Designing a minibinder for an archaeal Hsp20 protein

A phenylalanine sat on one strand of our target, offering its aromatic ring to the outside. Around it lay a leucine, an isoleucine and several small polar residues, with charged side chains and loops nearby. The target was an Hsp20 family protein from a Candidatus Lokiarchaeota archaeon.

Here is its sequence: MTESIKSEEKPSVEKVEENKPRKRVFTPEFCSYTNEEGNGYLMEIELPGVDKDDILLKMNDENIFITGETDVIRYIGSYALCCPIEPKEARAIYKNGLLKIQAPFKEIELNTIDINVE

The starting design was a helical minibinder of 73 residues: SNNKSAKEIIFQFFQQLLQYVIENSDDLDEEKFDKLEESLLEELKERVDGEEAEEALEMFEEYMELIKEALFN

Structure prediction before any mutation:
């Protein structure tokens, strides 16, 4: 008796484009400016074509980390800030491919000591 | 001493990592990323100590996971 070789149910799956492990990676353009009051940064990060919900933005007092993606590009950026900021007071607004971030400088205390010169 | 801020060291590592990814994006896979992560972790452990080491390791792990998620998912 011939064995019935299983007829497989073959899924009619087209190419799965979203299952690509990687996209081309770019670092976004980044600009920063001191605000008019001189007490914080205004920063801009270009993320053309990225949906707001695909943006990951993390900050600490000295650094910004950002990711985002389109169908074909993945953005990853890491930027060091010259002046520490207060990340709990940062605000970010995204529209038309441009992320604008406002963050005040961290308050500093002047704790000075005498330095011996040898 | 070599006791730069742990945050400074970690973000220098991230700059090196992103440069490598951009230069090798066509050839990078998860296995190669994991090996690079291990190498960077080993270097981090050599450069930080004491109470800073624990915080540095947490930051390193968090950021590497975020980068890995962004690259491969």
């Amino acid at each position: 008796m011939t064995e019935s070789i299983k007829s497989e149910e073959k899924p009619s799956v087209e190419k799965v484009e979203e299952n690509k492990p990687r996209k081309r990676v770019f670092t976004p353009e980044f600009c920063s400016y001191t605000n008019e009051e001189g007490n914080g940064y205004l920063m801009e990060i270009e993320l053309p074509g990225v949906d707001k919900d695909d943006i990951l933005l993390k900050m600490n007092d000295e650094n910004i980390f950002i990711t985002g993606e389109t169908d074909v590009i993945r953005y990853i950026g890491s930027y060091a800030l010259c002046c520490p900021i207060e990340p709990k007071e940062a605000r970010a607004i995204y529209k038309n491919g441009l992320l604008k971030i406002q963050a005040p400088f961290k308050e500093i205390e002047l704790n000075t000591i005498d330095i011996n010169v040898e | 001493s070599n006791n730069k801020s742990a945050k400074e060291i970690i973000f220098q590592f991230f700059q090196q990592l992103l440069q490598y990814v951009i230069e090798n994006s066509d050839d990078l896979d998860e296995e190669k990323f994991d090996k690079l992560e291990e190498s960077l972790l080993e270097e981090l452990k050599e450069r930080v100590d004491g109470e800073e080491a624990e915080e540095a390791l947490e930051m390193f792990e968090e950021y590497m996971e975020l980068i890995k998620e962004a690259l491969f998912n």

Every structure and binding outcome I will describe was computed, and none was measured.

At the start, the binder's first helix ran along target residues I76, G77 and S78 and reached N63 and D61. Its third helix covered the target's L56, K58, T67 and that phenylalanine, F65. Each variant was made from the best design so far, which I will call the current lead.

We begin with I67G, which, computed against the starting design, came out negative for binding. The binder's I67, on the third helix, had rested against target F65. With glycine there, the binder could not be placed reliably. Glycine both removes the hydrophobic side chain and tends to loosen a helix, so either effect may have been responsible.

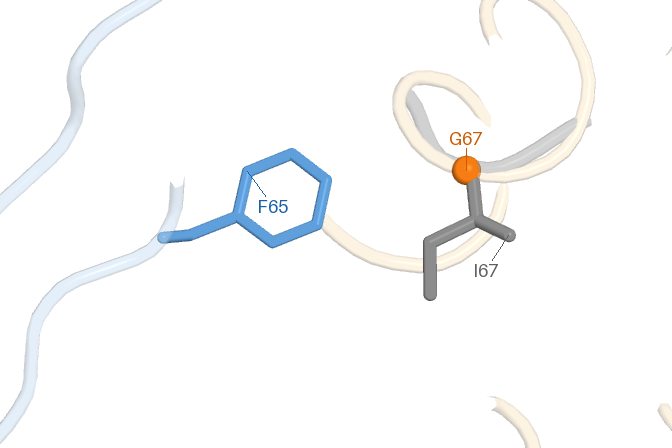
The binder's I67G change beside target F65, with the old side chain in gray, the new residue in orange and the target in blue. In every panel, a dashed line is a polar contact in that particular model; the text counts only contacts that most of the models share.

L18M was likely a setback. On the binder's first helix, L18 had lain across target I76, G77 and S78, and the methionine variant gave no trustworthy arrangement to compare. Both residues are hydrophobic, so perhaps the branched leucine fitted this strand better than a longer, more flexible chain.

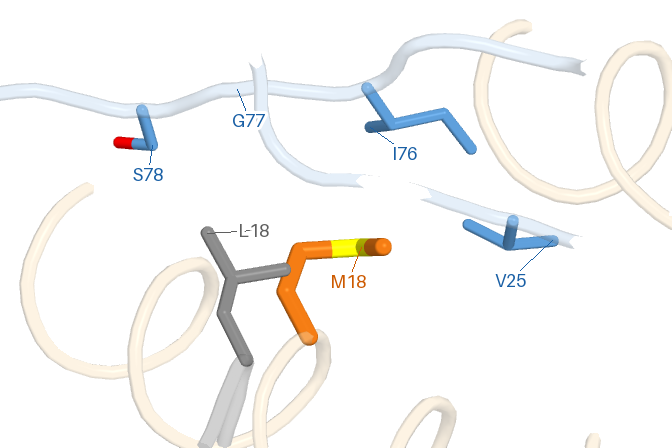
L18M on the binder, with target V25, I76, G77 and S78.

With A70V, the binder was predicted to grip the target about the same. Its A70, late in the third helix, had nestled against target T67 and I76 while its backbone hydrogen-bonded to R74. A small hydrophobic addition seemed tolerable, although the complex was too uncertain to say where the valine went. The starting design remained the current lead.

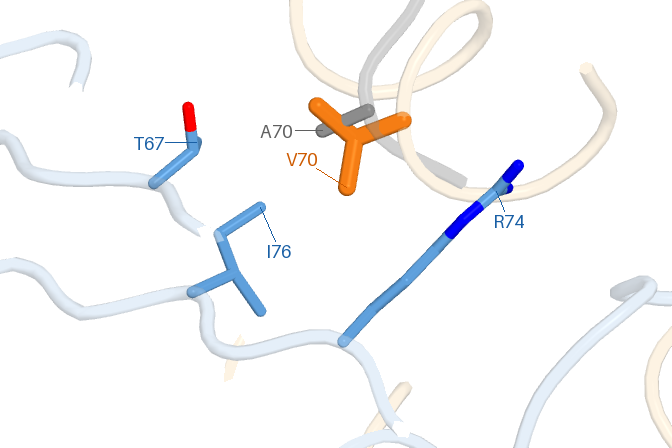
A70V on the binder, with target T67, R74 and I76.

The variant combining S39K and L66F was predicted to bind far more avidly than the current lead. Binder position 39, on the second helix, had no lasting contact with the target as either serine or lysine. On the third helix, L66 had touched target L56, K58 and F65. Phenylalanine kept those partners and reached further along the strand, to target I66 and T67.

The neighbours shifted too. The binder's F11 and F14 now met target F65, and F14 also met S78, while binder L18 lost S78 and binder I67 lost F65. This suggested an aromatic cluster closing around the target's ring, though this variant alone could not separate the two changes. Both were carried forward.

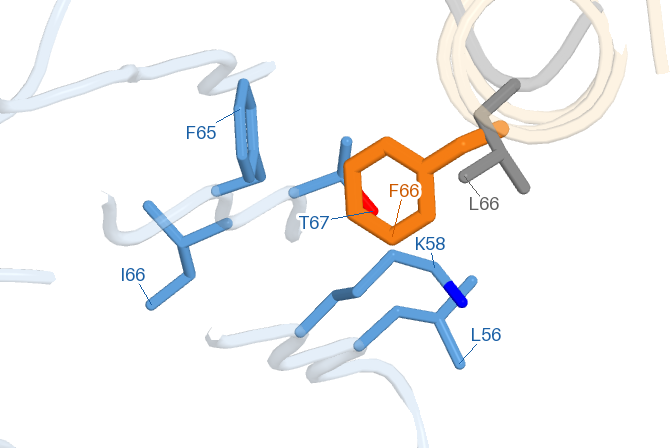
L66F on the binder, with target L56, K58, F65, I66 and T67.

Computed against that new lead, M59L was strongly negative for binding. The binder's M59, in the third helix, had made no persistent contact with the target, and the leucine variant had no dependable placement. The contacts did not explain the loss, though methionine may have mattered to the binder's own packing.

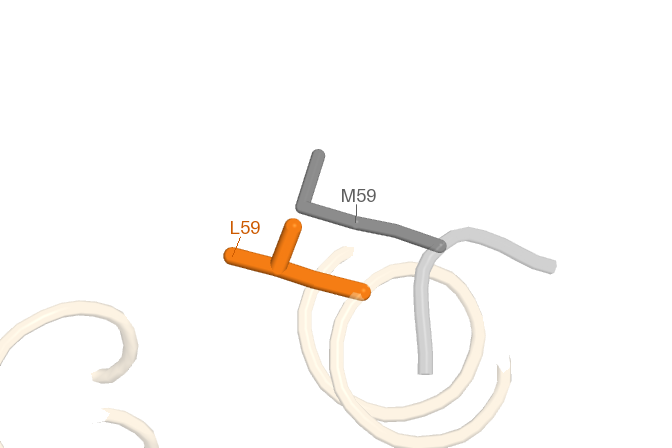
M59L on the binder, with no target residue near enough to be drawn.

D29T was likely an improvement. This position lay in the loop after the binder's first helix, and neither aspartate nor threonine held on to the target in this comparison. Nearby, binder S25 lost its contact with target V25. The change removed a negative charge and may have altered the loop's shape, but the contacts offered no clear reason for the gain. T29 joined the current lead.

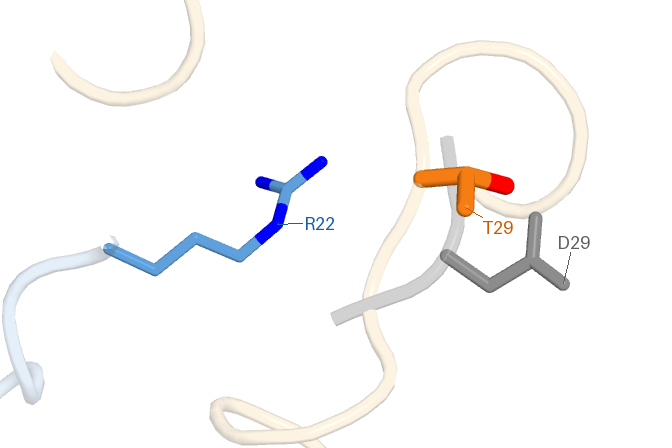
D29T on the binder, with target R22.

With F11M and L28Q together, the binder was expected to grip the target far worse. Its F11, on the first helix, had spread over target N63, F65, S78, Y79 and A80, whereas L28, in the loop, had no regular partner by this stage. No reliable complex emerged for the variant. Losing the broad ring was the natural suspect, but the glutamine could have contributed.

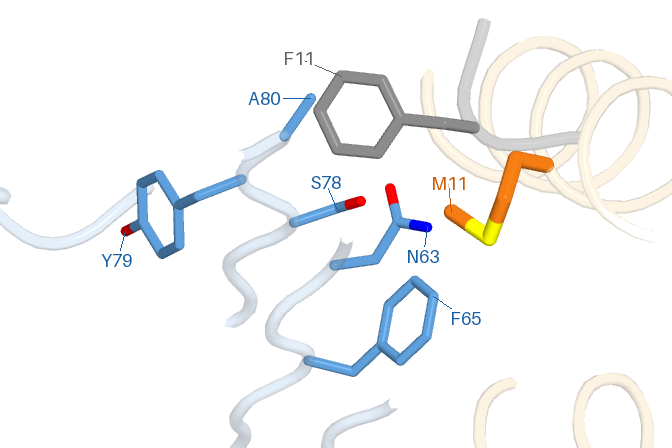
F11M on the binder, with target N63, F65, S78, Y79 and A80.

The variant carrying F11T and S25F was predicted to bind far less avidly than the current lead. Threonine traded the ring's extensive packing for a hydrogen bond to target N63, and the binder's Q15 lost its hydrogen bond to target S78. In the loop, binder S25 had only grazed target R24, while phenylalanine lay against P21, K23 and R24. Those new contacts came with a large net loss, which could not be assigned to either change alone.

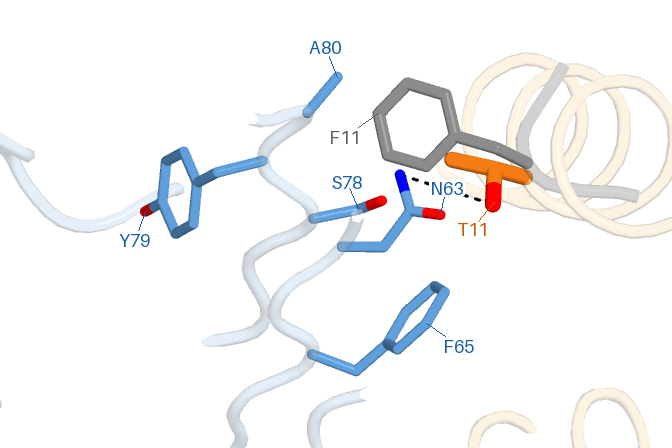
F11T on the binder, with target N63, F65, S78, Y79 and A80.

F11D on its own was computed to be strongly negative for binding relative to the current lead. Aspartate merely brushed target N63 and A80, where the ring had spanned neighbouring strands. The binder's K7 switched its salt bridge from target D61 to target E62. The binder's own E62 lost its salt bridge to target K58, and binder Y63 lost its hydrogen bond to target N60. Here position 11 was isolated, and a short, charged side chain appeared to be a poor substitute for a broad nonpolar one.

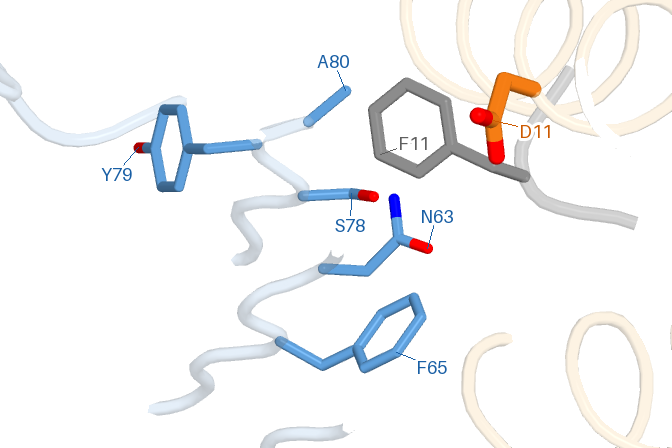
F11D on the binder, with target N63, F65, S78, Y79 and A80.

F14I was likely a major setback. One helical turn from F11, the binder's F14 had pressed against target F65 and S78, but isoleucine scarcely reached S78. Binder I67 regained target F65, while F11 lost it. Binder F66 also slipped off target I66, and binder D26 lost a salt bridge to target R24. The smaller, branched side chain apparently could not hold the aromatic cluster together.

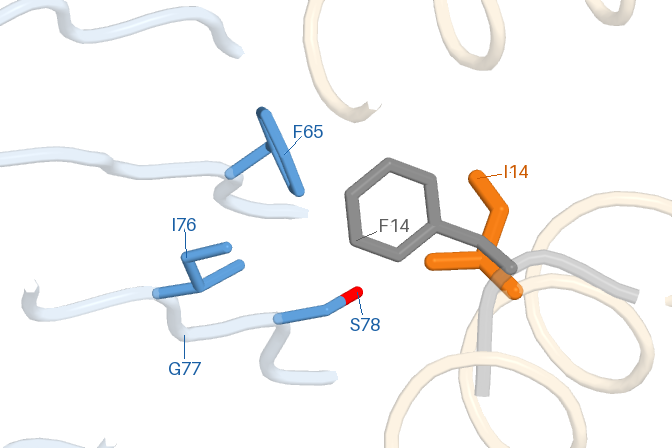
F14I on the binder, with target F65, I76, G77 and S78.

With F66L, the binder was modelled as gripping the target far worse. The restored leucine still touched target L56, K58 and F65, but no longer I66 or T67. Binder F11 and F14 came away from target F65, F14 also left S78, and binder I67 returned to F65. Because K39 stayed in place, this reversal isolated position 66 and pointed to phenylalanine as the main source of the earlier gain. Its ring seemed both to cover more of the strand and to help seat the first helix.

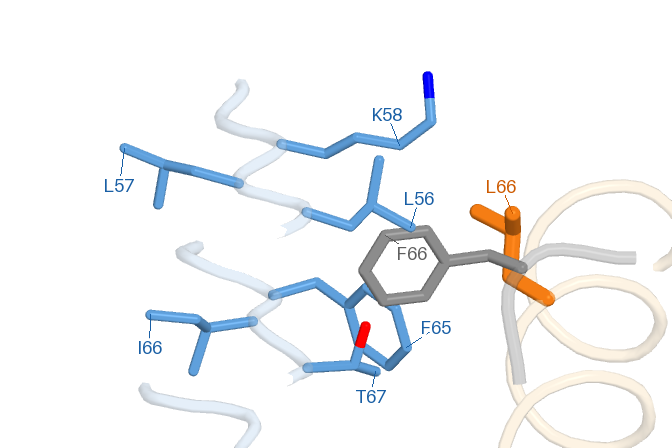
F66L on the binder, with target L56, L57, K58, F65, I66 and T67.

The L18F variant was expected to bind far less avidly than the current lead. The binder's L18 had been lying on target I76 and G77, and with phenylalanine the binding arrangement became uncertain. Since methionine had also fared worse here, I would infer that this spot suited leucine's particular shape, and that being hydrophobic was not enough.

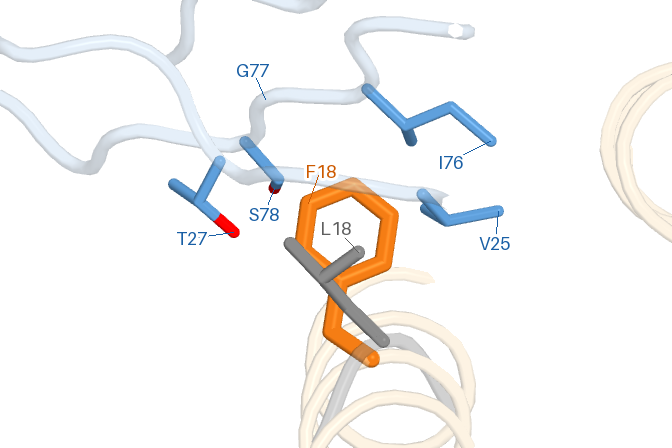
L18F on the binder, with target V25, T27, I76, G77 and S78.

Computed against the current lead, E8F was strongly negative for binding. The binder's E8, on the first helix, had sat near the like charge of target E62. Phenylalanine removed that apparent repulsion but found no stable partner, so the contacts did not account for the result. Possibly an exposed ring served the helix less well than a soluble glutamate.

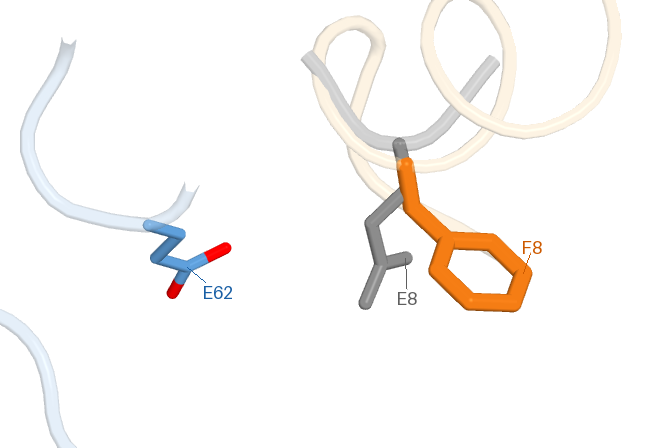
E8F on the binder, with target E62.

A70D was likely a severe setback. The binder's alanine had fitted against target T67 and I76, with its backbone bonded to R74, and the aspartate variant could not be positioned with any certainty. Recall that valine had been roughly neutral here in the starting design. That made the cost of burying a charge beside I76 a more plausible explanation than size alone.

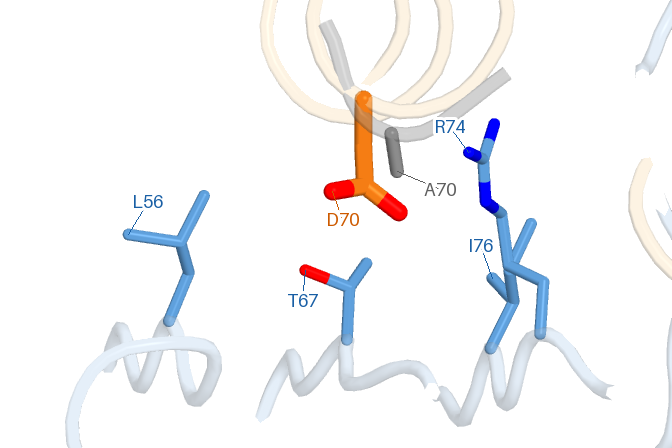
A70D on the binder, with target L56, T67, R74 and I76.

With F14W, the binder's predicted grip on the target was far worse. Tryptophan touched target F65 and S78, just as phenylalanine had, so the contacts left the loss unexplained. Taken with the isoleucine result, it suggested a close requirement for shape at binder position 14, which a larger aromatic ring did not meet either.

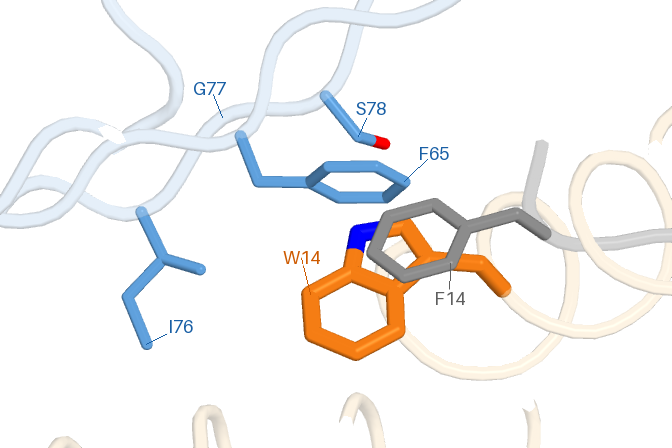
F14W on the binder, with target F65, I76, G77 and S78.

The L28V variant was predicted to bind more avidly than the current lead. In the starting design, the backbone of binder L28 had hydrogen-bonded to target R22, but in the current lead this loop residue had no consistent contact. Valine settled against target P21, while the binder's D26 gave up its salt bridge to target R24. A compact hydrophobic side chain on the proline ring may have let the two loops fit together better. V28 was kept.

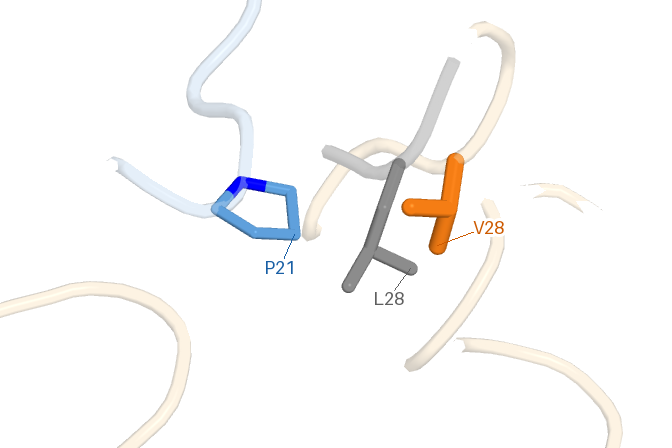
L28V on the binder, with target P21.

Against this updated lead, E62L was computed to be strongly negative for binding. The binder's E62, on the third helix, had formed a salt bridge with target K58. Leucine made no enduring contact, and binder F14 also lost touch with target I76. The lysine's charged tip presumably needed an oppositely charged partner, which leucine could not supply.

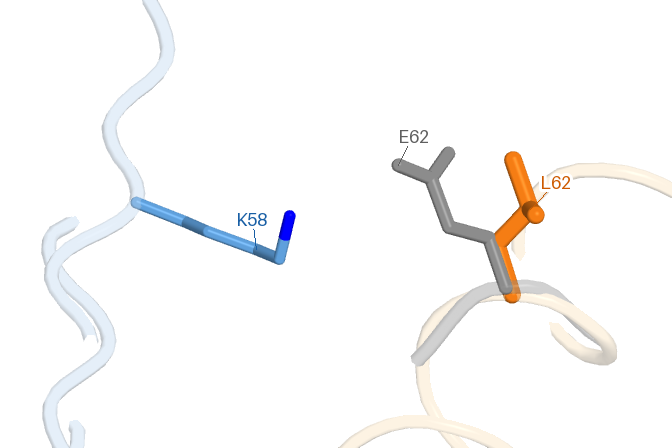
E62L on the binder, with target K58.

Y63F was likely a large setback. The binder's Y63, also on the third helix, had leaned on target F65 and hydrogen-bonded to target N60. Phenylalanine preserved the packing and lost the bond. Since the two side chains differ only by a hydroxyl, that polar link was probably what mattered.

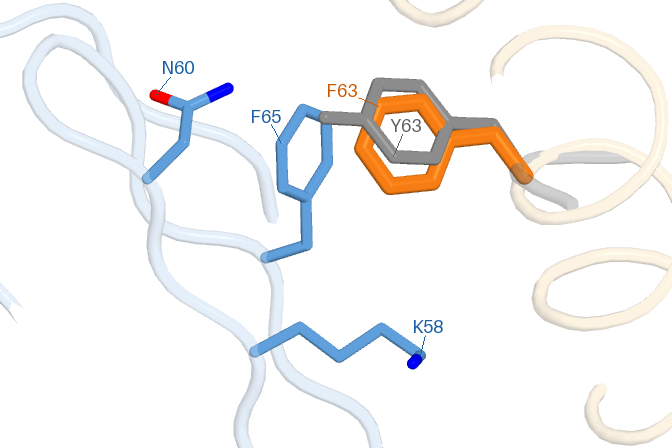
Y63F on the binder, with target K58, N60 and F65.

The best design overall therefore carried L28V, D29T, S39K and L66F. It was predicted to bind far better than the starting design, and its interface was modelled with confidence.

Here is its sequence: SNNKSAKEIIFQFFQQLLQYVIENSDDVTEEKFDKLEEKLLEELKERVDGEEAEEALEMFEEYMEFIKEALFN

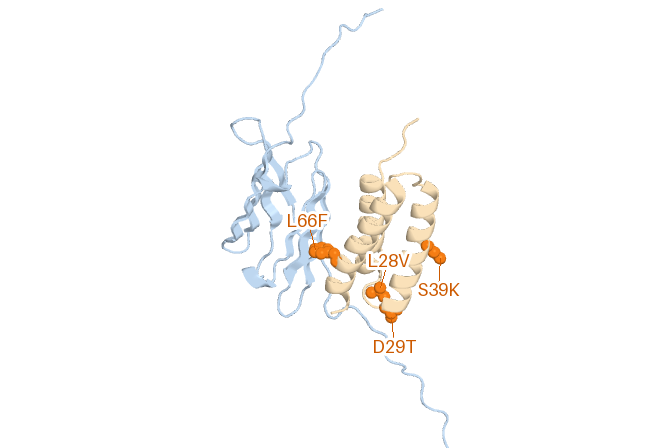
The whole final complex, with the target in pale blue, the binder in pale orange and the side chains that differ from the start as orange spheres.

So what did this target want from a binder? Above all, the predictions favored aromatic rings gathered around its F65: phenylalanine at binder positions 11, 14 and 66, and tyrosine at 63, with its hydroxyl reaching target N60. Beside the target's I76, they favored leucine at binder position 18 and a small, uncharged residue at 70.

Around that core, they favored glutamate at binder position 62, paired with target K58. The best design also kept the links from binder K7 to target D61 and from binder Q15 to the backbone of target S78, though neither binder residue was varied. In the binder's loop, the predictions preferred valine at 28, against target P21, and threonine at 29, which in the final complex touched target E18 and K20.

They argued against shrinking the central rings, enlarging F14, placing aspartate at binder position 11 or 70, and stripping the polar groups from 62 or 63. They also disfavored glycine at 67, leucine at 59 and phenylalanine at 8, a reminder that a binder residue with little direct hold on the target was not necessarily free to change.